Designing a nanobody against flavin reductase

The target was a flavin reductase from Actinomycetes: MAVSISSFTEAMSRVPAPVTVATTVTPDGRAWGFTASSFCSLSLRPPLILLCLAKEAESHLAFTRAGSFLINVLAAEHAPVALHFARRSHRKVATSGFVPCEKGLPGLPEATARVACSTHSVVAGGDHSIIVGLVESTYVSDRIPLSYCDRAFARPTPLGPDDAGPRKEHDDPHSQGTADLARRDRLRSR

The starting binder was a nanobody, numbered here sequentially along its chain: AVQLQASGGGFVQPGGSLRLSCAASGFISDLTVMGWFRQAPGKEREFVSAIFLRGSSTYYADSVKGRFTISRDNSKNTVYLQMNSLRAEDTATYYCAAIRLGLNFDSAYEYWGQGTQVTVSS

Predicted starting complex, target first:
Amino acid sequence: MAVSISSFTEAMSRVPAPVTVATTVTPDGRAWGFTASSFCSLSLRPPLILLCLAKEAESHLAFTRAGSFLINVLAAEHAPVALHFARRSHRKVATSGFVPCEKGLPGLPEATARVACSTHSVVAGGDHSIIVGLVESTYVSDRIPLSYCDRAFARPTPLGPDDAGPRKEHDDPHSQGTADLARRDRLRSR
Amino acid sequence: AVQLQASGGGFVQPGGSLRLSCAASGFISDLTVMGWFRQAPGKEREFVSAIFLRGSSTYYADSVKGRFTISRDNSKNTVYLQMNSLRAEDTATYYCAAIRLGLNFDSAYEYWGQGTQVTVSS
């Protein structure tokens, strides 16, 4: 039997995820956007990405019929932007401060990156659609990206030499002196 | 269904303080975010503040940073907005909102409370 939804979502909450806002414009001129943590690279040759969109989302039809879309990789200061686009509202793009960027699509000038796509394919995946995009252009900055993990927004920080925690058996008798012993513990049953 | 009851509005002089409360009831165990929006007459409803119900991360609109503080009491399922150093431009109807975010942020259900009026004038 499949895992319970609560167990599934608890496990997935521990997985660090990117935070992005995807945007498109439908032929009637209406702009659409949604927050996605399902963004990932798919292929190098050709350069493809994917993201997932719930079939129940108000923007689902707009994105699955779109010829193009823009992915805005949010920076660490953009948690309010992520929350803004996670809401159900017909005026999300108009009230967001987004401006025309690549392909004329609504974009965030201060994004960590923007990834401009033409729609390559759309694949069904349970209660979501997988939208595959061919990457036609990019913008990249040095702004620290926003991540989501343990149900909280976070900023990734590179591990430094000291974060790896060298073993200091001779320098620091009061610290993790038992860590080495605990690893060697003679627990025979497994 | 989620019911949100907002209270604590009123008249206050510039520089004064008010504390808004929002109590949540119903099927609330999987709510993700609660927060406050406001709407002045003739203006669009605008974001004020939000708090994640796990981890207690807080977020504020630039116009209120340093003056407003959002907090919560999980034992009472209540979120508070402490508003200090109030200004005439803070005059608005304040709405409590709760959001149940989907796994990937790509679908959400929003619940809104009744507004509570905040009026800042001499």
């Amino acid at each position: 039997m499949a895992v319970s939804i609560s167990s599934f979502t608890e496990a997935m909450s521990r997985v660090p995820a990117p935070v992005t806002v995807a945007t498109t414009v439908t032929p009637d001129g209406r702009a659409w956007g949604f927050t996605a943590s399902s963004f990932c690279s798919l292929s190098l040759r050709p350069p493809l990405i994917l993201l997932c969109l719930a079939k129940e989302a108000e923007s689902h039809l707009a994105f699955t019929r779109a010829g193009s879309f823009l992915i805005n990789v949010l920076a660490a200061e953009h948690a309010p932007v992520a929350l803004h686009f996670a809401r159900r509202s017909h005026r999300k793009v108009a009230t967001s401060g987004f401006v025309p960027c690549e392909k004329g699509l609504p974009g965030l000038p201060e994004a960590t990156a923007r990834v401009a796509c033409s729609t390559h394919s759309v694949v069904a995946g349970g209660d979501h659609s997988i939208i595959v995009g061919l990457v036609e252009s990019t913008y990249v900055s040095d702004r620290i990206p926003l991540s989501y993990c343990d149900r909280a927004f976070a900023r990734p920080t590179p591990l430094g030499p000291d974060d790896a925690g060298p073993r200091k058996e001779h320098d620091d008798p009061h610290s993790q002196g038992t860590a080495d012993l605990a690893r060697r513990d003679r627990l025979r049953s497994r | 269904a989620v019911q949100l009851q907002a209270s604590g509005g009123g008249f206050v002089q510039p520089g004064g303080s008010l504390r808004l409360s929002c109590a949540a009831s119903g099927f609330i165990s999987d709510l993700t975010v609660m927060g406050w929006f406001r709407q002045a007459p003739g203006k669009e409803r605008e974001f004020v503040s939000a708090i994640f119900l796990r981890g207690s991360s807080t977020y504020y609109a630039d116009s209120v940073k340093g003056r407003f503080t959002i907090s919560r009491d999980n034992s009472k399922n209540t979120v508070y907005l402490q508003m200090n150093s109030l200004r005439a431009e803070d005059t608005a109807t304040y709405y409590c909102a709760a959001i149940r975010l989907g796994l990937n942020f790509d679908s959400a259900y929003e619940y809104w409370g009744q507004g509570t009026q905040v009026t800042v004038s001499s």

The site included target helix residues F8, M12, A79 and L83, strand residues F34, T35, H128, Y148 and F153, and loops bearing S37 and several arginines. The binder's CDR3 loop made most of the contacts, joined by CDR2 and the framework. All structures and binding effects were computed rather than measured. Each mutant was made from the best design so far, called the template.

The first mutant, L103A, shortened a CDR3 leucine that lay against target F8 and M12. It was expected to fall short of the template in binding. The alanine touched target T9, M12 and S13 but not F8, and binder N104 lost its backbone hydrogen bond to target S37. The larger side chain probably anchored the loop on this hydrophobic patch.

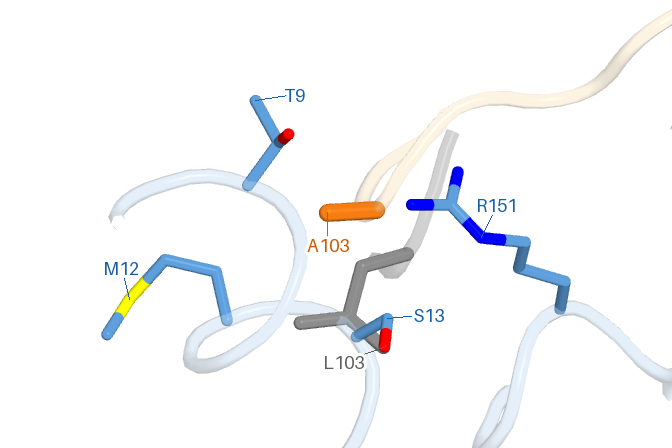
L103A near target T9, M12, S13 and R151, with the old binder laid onto the new pose, the old side chain gray, the new one orange and target residues blue. Each close-up shows one of several predicted models, with close polar atoms joined by dashes; the discussion ignores those that don't recur across predictions.

G102P replaced a CDR3 glycine that had no lasting contact with the target. Predicted binding deteriorated. Proline found no partner either, and binder F52 lost contact with target Y148. The loop may have needed glycine's backbone freedom.

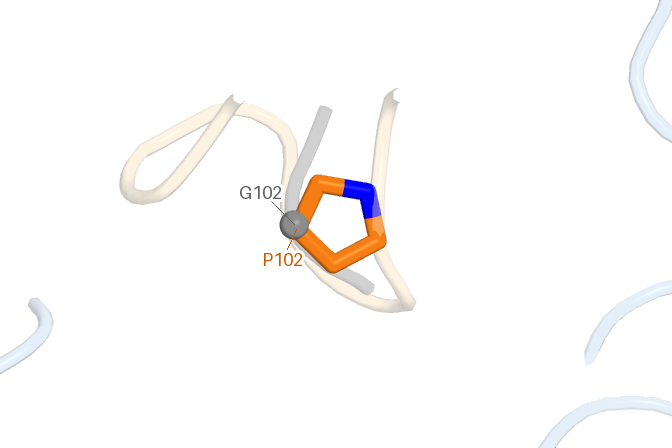
G102P, with no target residue close enough to be drawn.

D106S changed a CDR3 aspartate that sat against target F34, L53 and A54 and hydrogen-bonded to H128 and the A54 backbone. Compared with the template, it was predicted to bind better, and it became the new template. Serine kept both hydrogen bonds, and binder N104 gained one to target H128. A small, neutral hydroxyl probably suited this partly hydrophobic spot because it could bond without burying a charge.

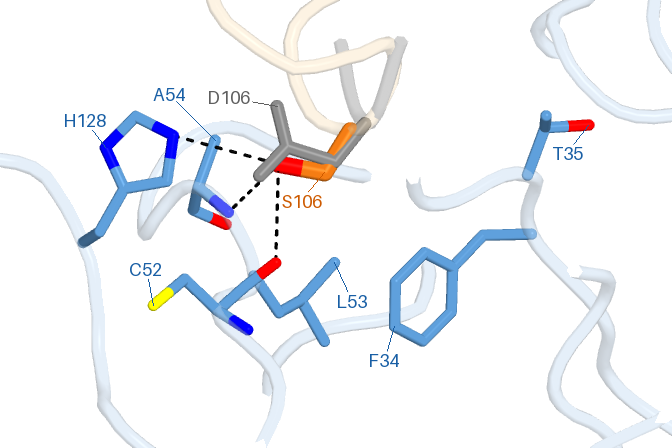
D106S among target F34, L53, A54 and H128.

F105Y added a hydroxyl to the CDR3 ring that nestled among target T35, S37, Y148 and F153. The computed verdict was that it strongly destabilized binding. The binder could not be placed reliably, so its new contacts were unknown. The pocket may have had neither room nor a partner for the hydroxyl.

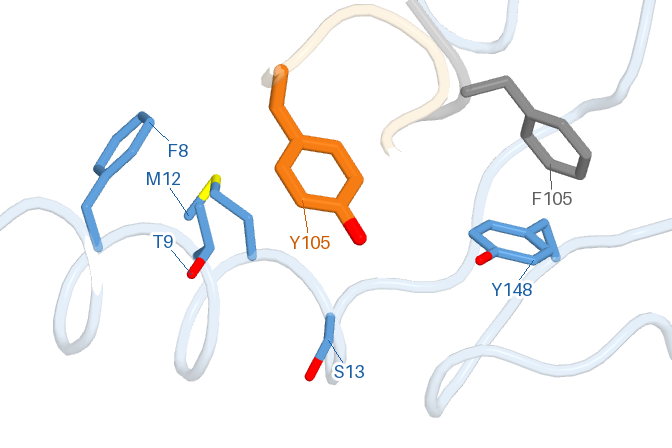
F105Y near target F8, T9, M12, S13 and Y148, with the old binder laid onto the new pose.

R54Y+A108I+Y109D altered a CDR2 arginine that paired with target E10 and lay against R151, along with CDR3 residues touching target A86 and R88, respectively. Introduced into the template, these changes produced a predicted loss in binding. Y54 still met target R151 but could not form the salt bridge, I108 stayed on target A86, and D109 held no stable contact. Any of the three could have been responsible.

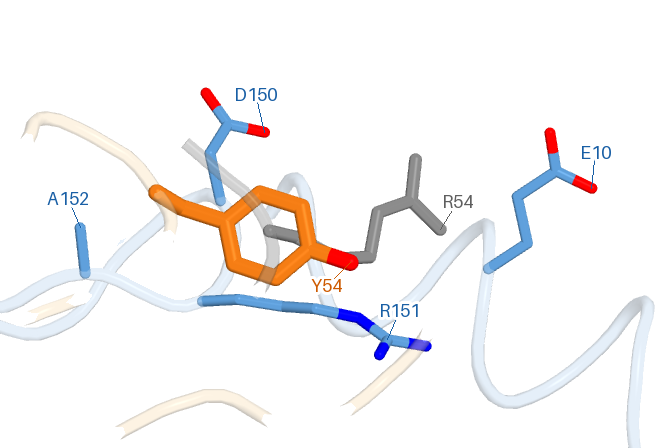
R54Y beside target E10, D150, R151 and A152.

S106H replaced the serine that touched target F34 and L53 and bonded to A54 and H128. The mutant was expected to bind less well than the template. Histidine occupied the same spot but made neither hydrogen bond, suggesting that its ring was too bulky to adopt the geometry available to serine and aspartate.

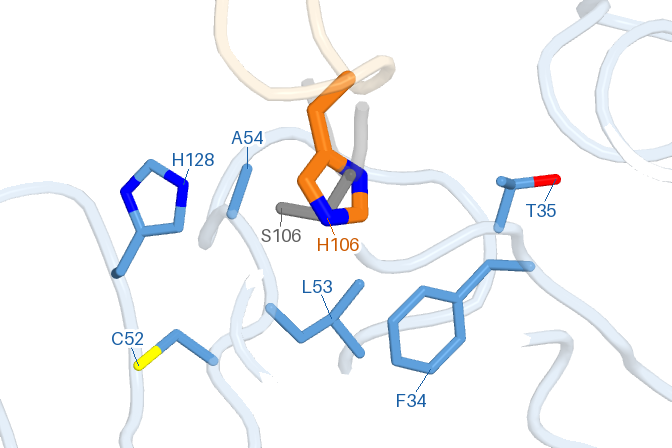
S106H among target F34, L53, A54 and H128.

G102P was then tried on the template carrying D106S, where the glycine still had no steady partner. Modelled binding declined. Proline only grazed target T9, and binder S106 lost its hydrogen bond to target H128. Stiffening the loop apparently disturbed contacts further along it.

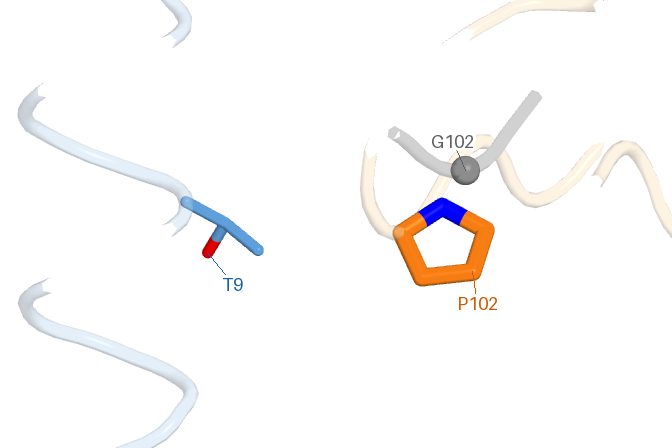
G102P near target T9.

A108V enlarged the CDR3 alanine resting on target A86. The prediction was worse than for the template. Valine reached no additional target residue, while the salt bridge from binder R54 to target E10 and the hydrogen bond from binder Y59 to target F153 disappeared. The extra bulk may have nudged the binder out of position.

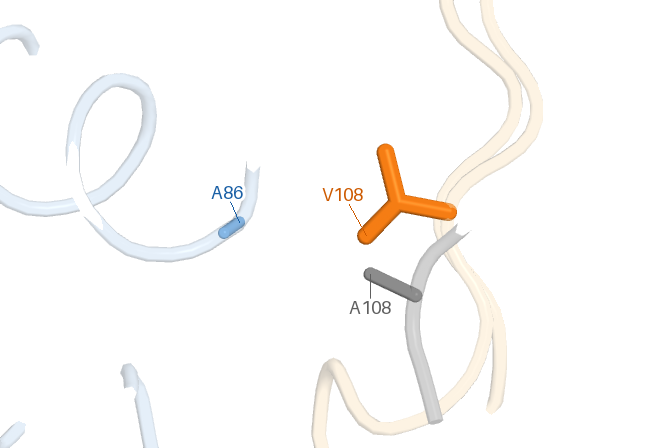
A108V beside target A86.

Y59L replaced a CDR2 tyrosine that touched target A79 and F153 and bonded to the F153 backbone. The change was computed to stabilize binding and joined D106S in the template. Leucine lay against target A79, P80 and L83, while binder S57 took over the bond to the target F153 backbone. An aliphatic side chain plausibly suited this nonpolar helix surface.

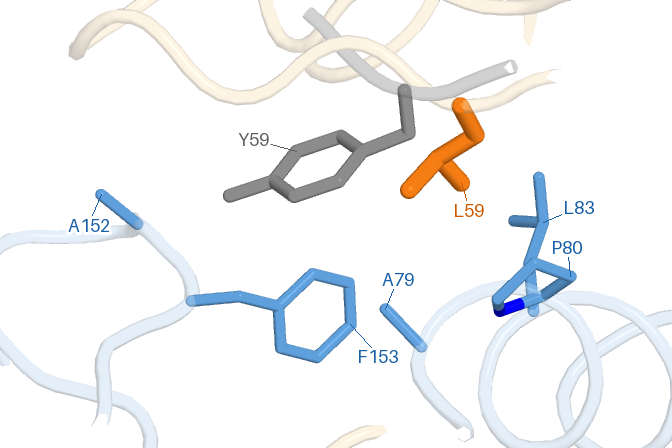
Y59L with target A79, P80, L83 and F153.

S57Y+L101I+N104F changed that serine, a CDR3 leucine that brushed target L83 and A86, and an asparagine hydrogen-bonded to target S37. Together they produced a loss in predicted binding. The binder shifted, with Y57 on target A79, I101 skimming target L83 and Y148, and F104 on target H128. Trading hydrogen bonds for bulky rings may have been costly, though no change was tested alone.

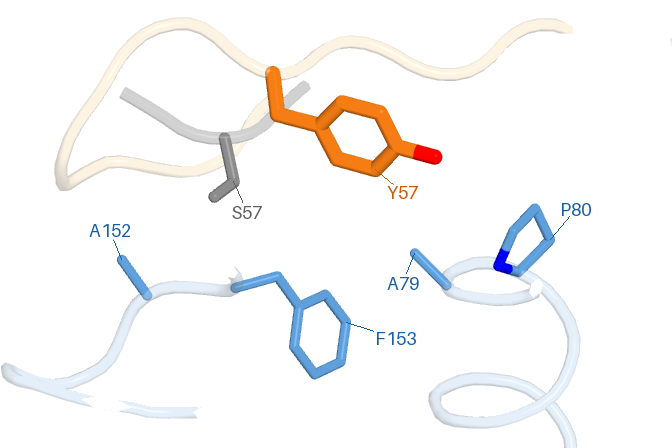
S57Y with target A79, P80, A152 and F153.

G55S+F105L+E110D altered a CDR2 glycine lightly touching target A152, the pocket phenylalanine, and a CDR3 glutamate salt-bridged to target R87. This mutant was expected to fall short of the template. S55 remained peripheral, and L105 reached target V19 and A36 but lost A86 and F153. D110 touched target R87 without the salt bridge and bonded to the R88 backbone. Losing the ring was a plausible cause, but was not isolated here.

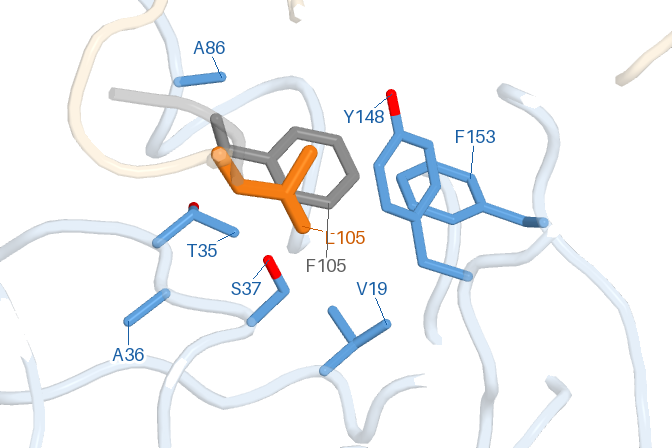
F105L among target V19, T35, A36, S37, Y148 and F153.

R54D+L59E+L103Q replaced the arginine beside target R151, the leucine on target A79, P80 and L83, and the leucine on target F8 and M12. Predicted binding deteriorated sharply, and no trustworthy arrangement of the complex emerged. Placing polar groups on two hydrophobic patches probably outweighed any relief of repulsion between the arginines.

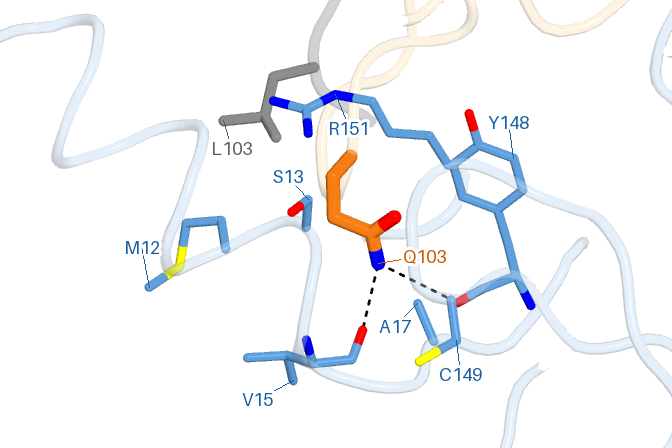
L103Q near target M12, S13, V15, Y148 and R151.

F105V+Y109R+E110A changed the pocket phenylalanine, a tyrosine that now only grazed target E56, and the glutamate paired with target R87. The computed result was far worse than the template's, and the binder shifted. V105 kept target T35, S37 and Y148 but lost A86 and F153. R109 formed a salt bridge with target E56 but approached the like-charged target R88, and A110 could not pair with target R87. Poorer pocket filling and the altered charges may both have contributed.

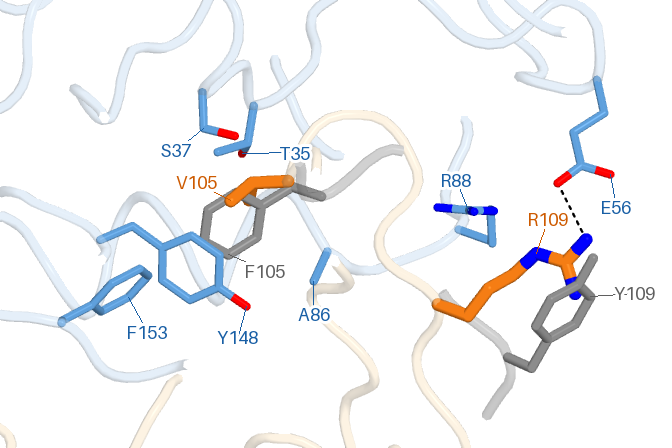
F105V and Y109R with target T35, S37, E56, R88, Y148 and F153.

F105L alone removed the ring that contacted target T35, S37, A86, Y148 and F153. It was predicted to destabilize binding. Leucine kept most of these neighbors, exchanging target A86 for V19, so its own contacts hardly explained the loss. A flat aromatic ring probably fitted beside target Y148 and F153 better than a branched chain did.

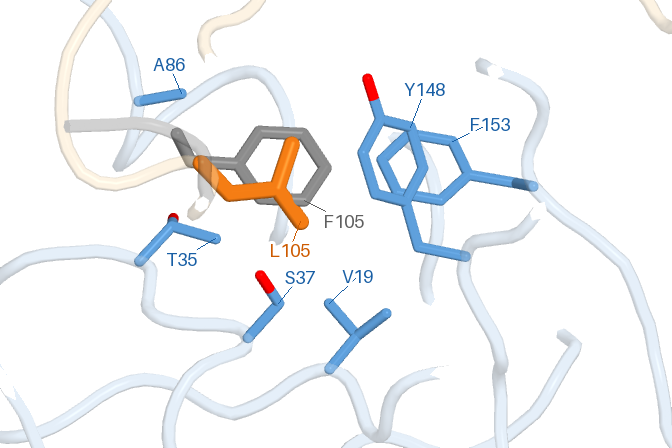
F105L among target V19, T35, S37, A86, Y148 and F153.

L59Y+I99F+E110D changed the leucine on target A79, P80 and L83, a CDR3 isoleucine against target R87, and the glutamate paired with that arginine. Introduced into the template, they produced a predicted gain in binding, and all were carried forward. The restored Y59 again bonded to the target F153 backbone, F99 covered target A86 as well as R87, and D110 touched target R87 and bonded to the R88 backbone. Broader packing by F99 may have helped, but the gain could be assigned only to the combination.

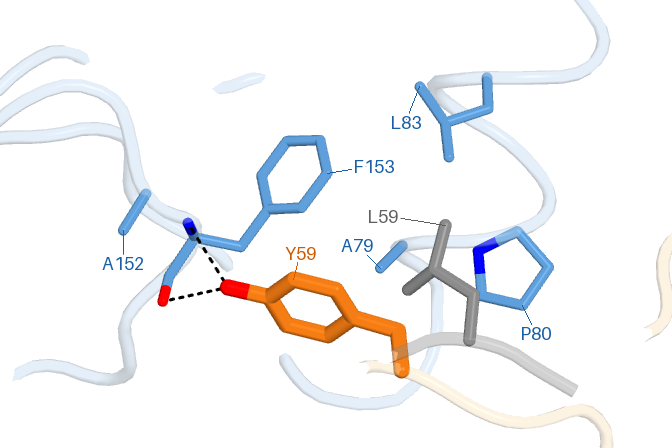
L59Y with target A79, P80, L83 and F153.

F105L was repeated on this template, where the ring lay among target T35, S37, Y148 and F153. The mutant was expected to fall far short of the template. Leucine gained target A36 but lost F153, and binder S106 lost its hydrogen bond to target H128. The ring probably both filled the pocket and positioned its neighbor.

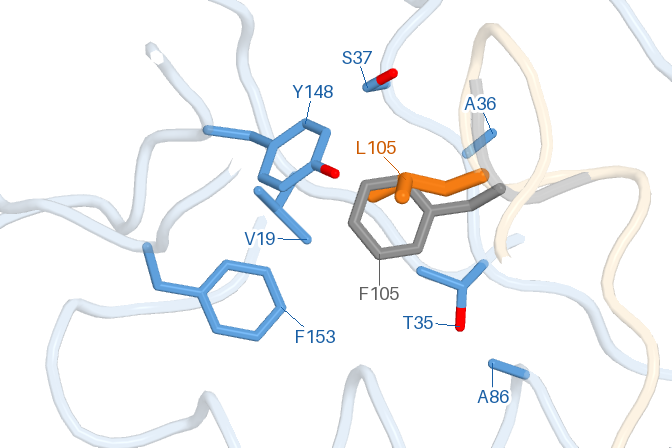
F105L among target V19, T35, A36, S37, Y148 and F153.

The best design overall carried I99F+D106S+E110D and was predicted to bind far better than the starting nanobody: AVQLQASGGGFVQPGGSLRLSCAASGFISDLTVMGWFRQAPGKEREFVSAIFLRGSSTYYADSVKGRFTISRDNSKNTVYLQMNSLRAEDTATYYCAAFRLGLNFSSAYDYWGQGTQVTVSS

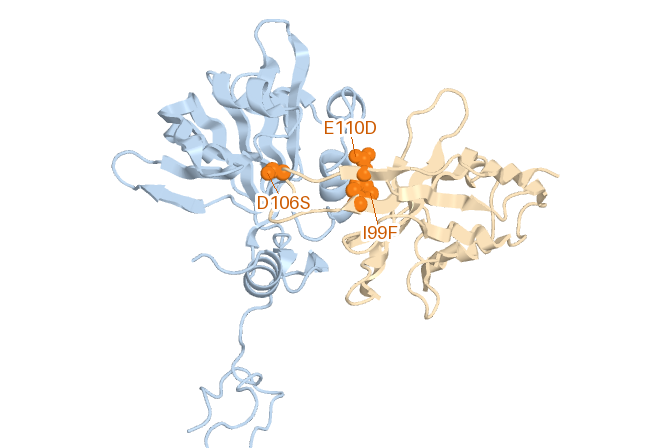
The whole final complex, with the target pale blue, the binder pale orange and the side chains that differ from the start as orange spheres.

For this target, the predictions favored an interface carried by CDR3. They called for phenylalanine at binder position 105 beside target Y148 and F153, leucine at 103 on target F8 and M12, and a small, neutral hydrogen-bonding residue at 106 for target A54 and H128. Flexible glycine at binder position 102 and compact alanine at 108 were also preferred. Binder F99 and D110 suited the target's A86 to R88 stretch when introduced together with Y59, although leucine at 59 had been favored in an earlier setting. The predictions argued against a hydroxyl or an aliphatic replacement at binder position 105, proline at 102, added bulk at 106 or 108, and truncation at 103. Less certainly, since those changes came in a group, they also argued against glutamate at 59 and glutamine at 103, where the binder faced hydrophobic surfaces.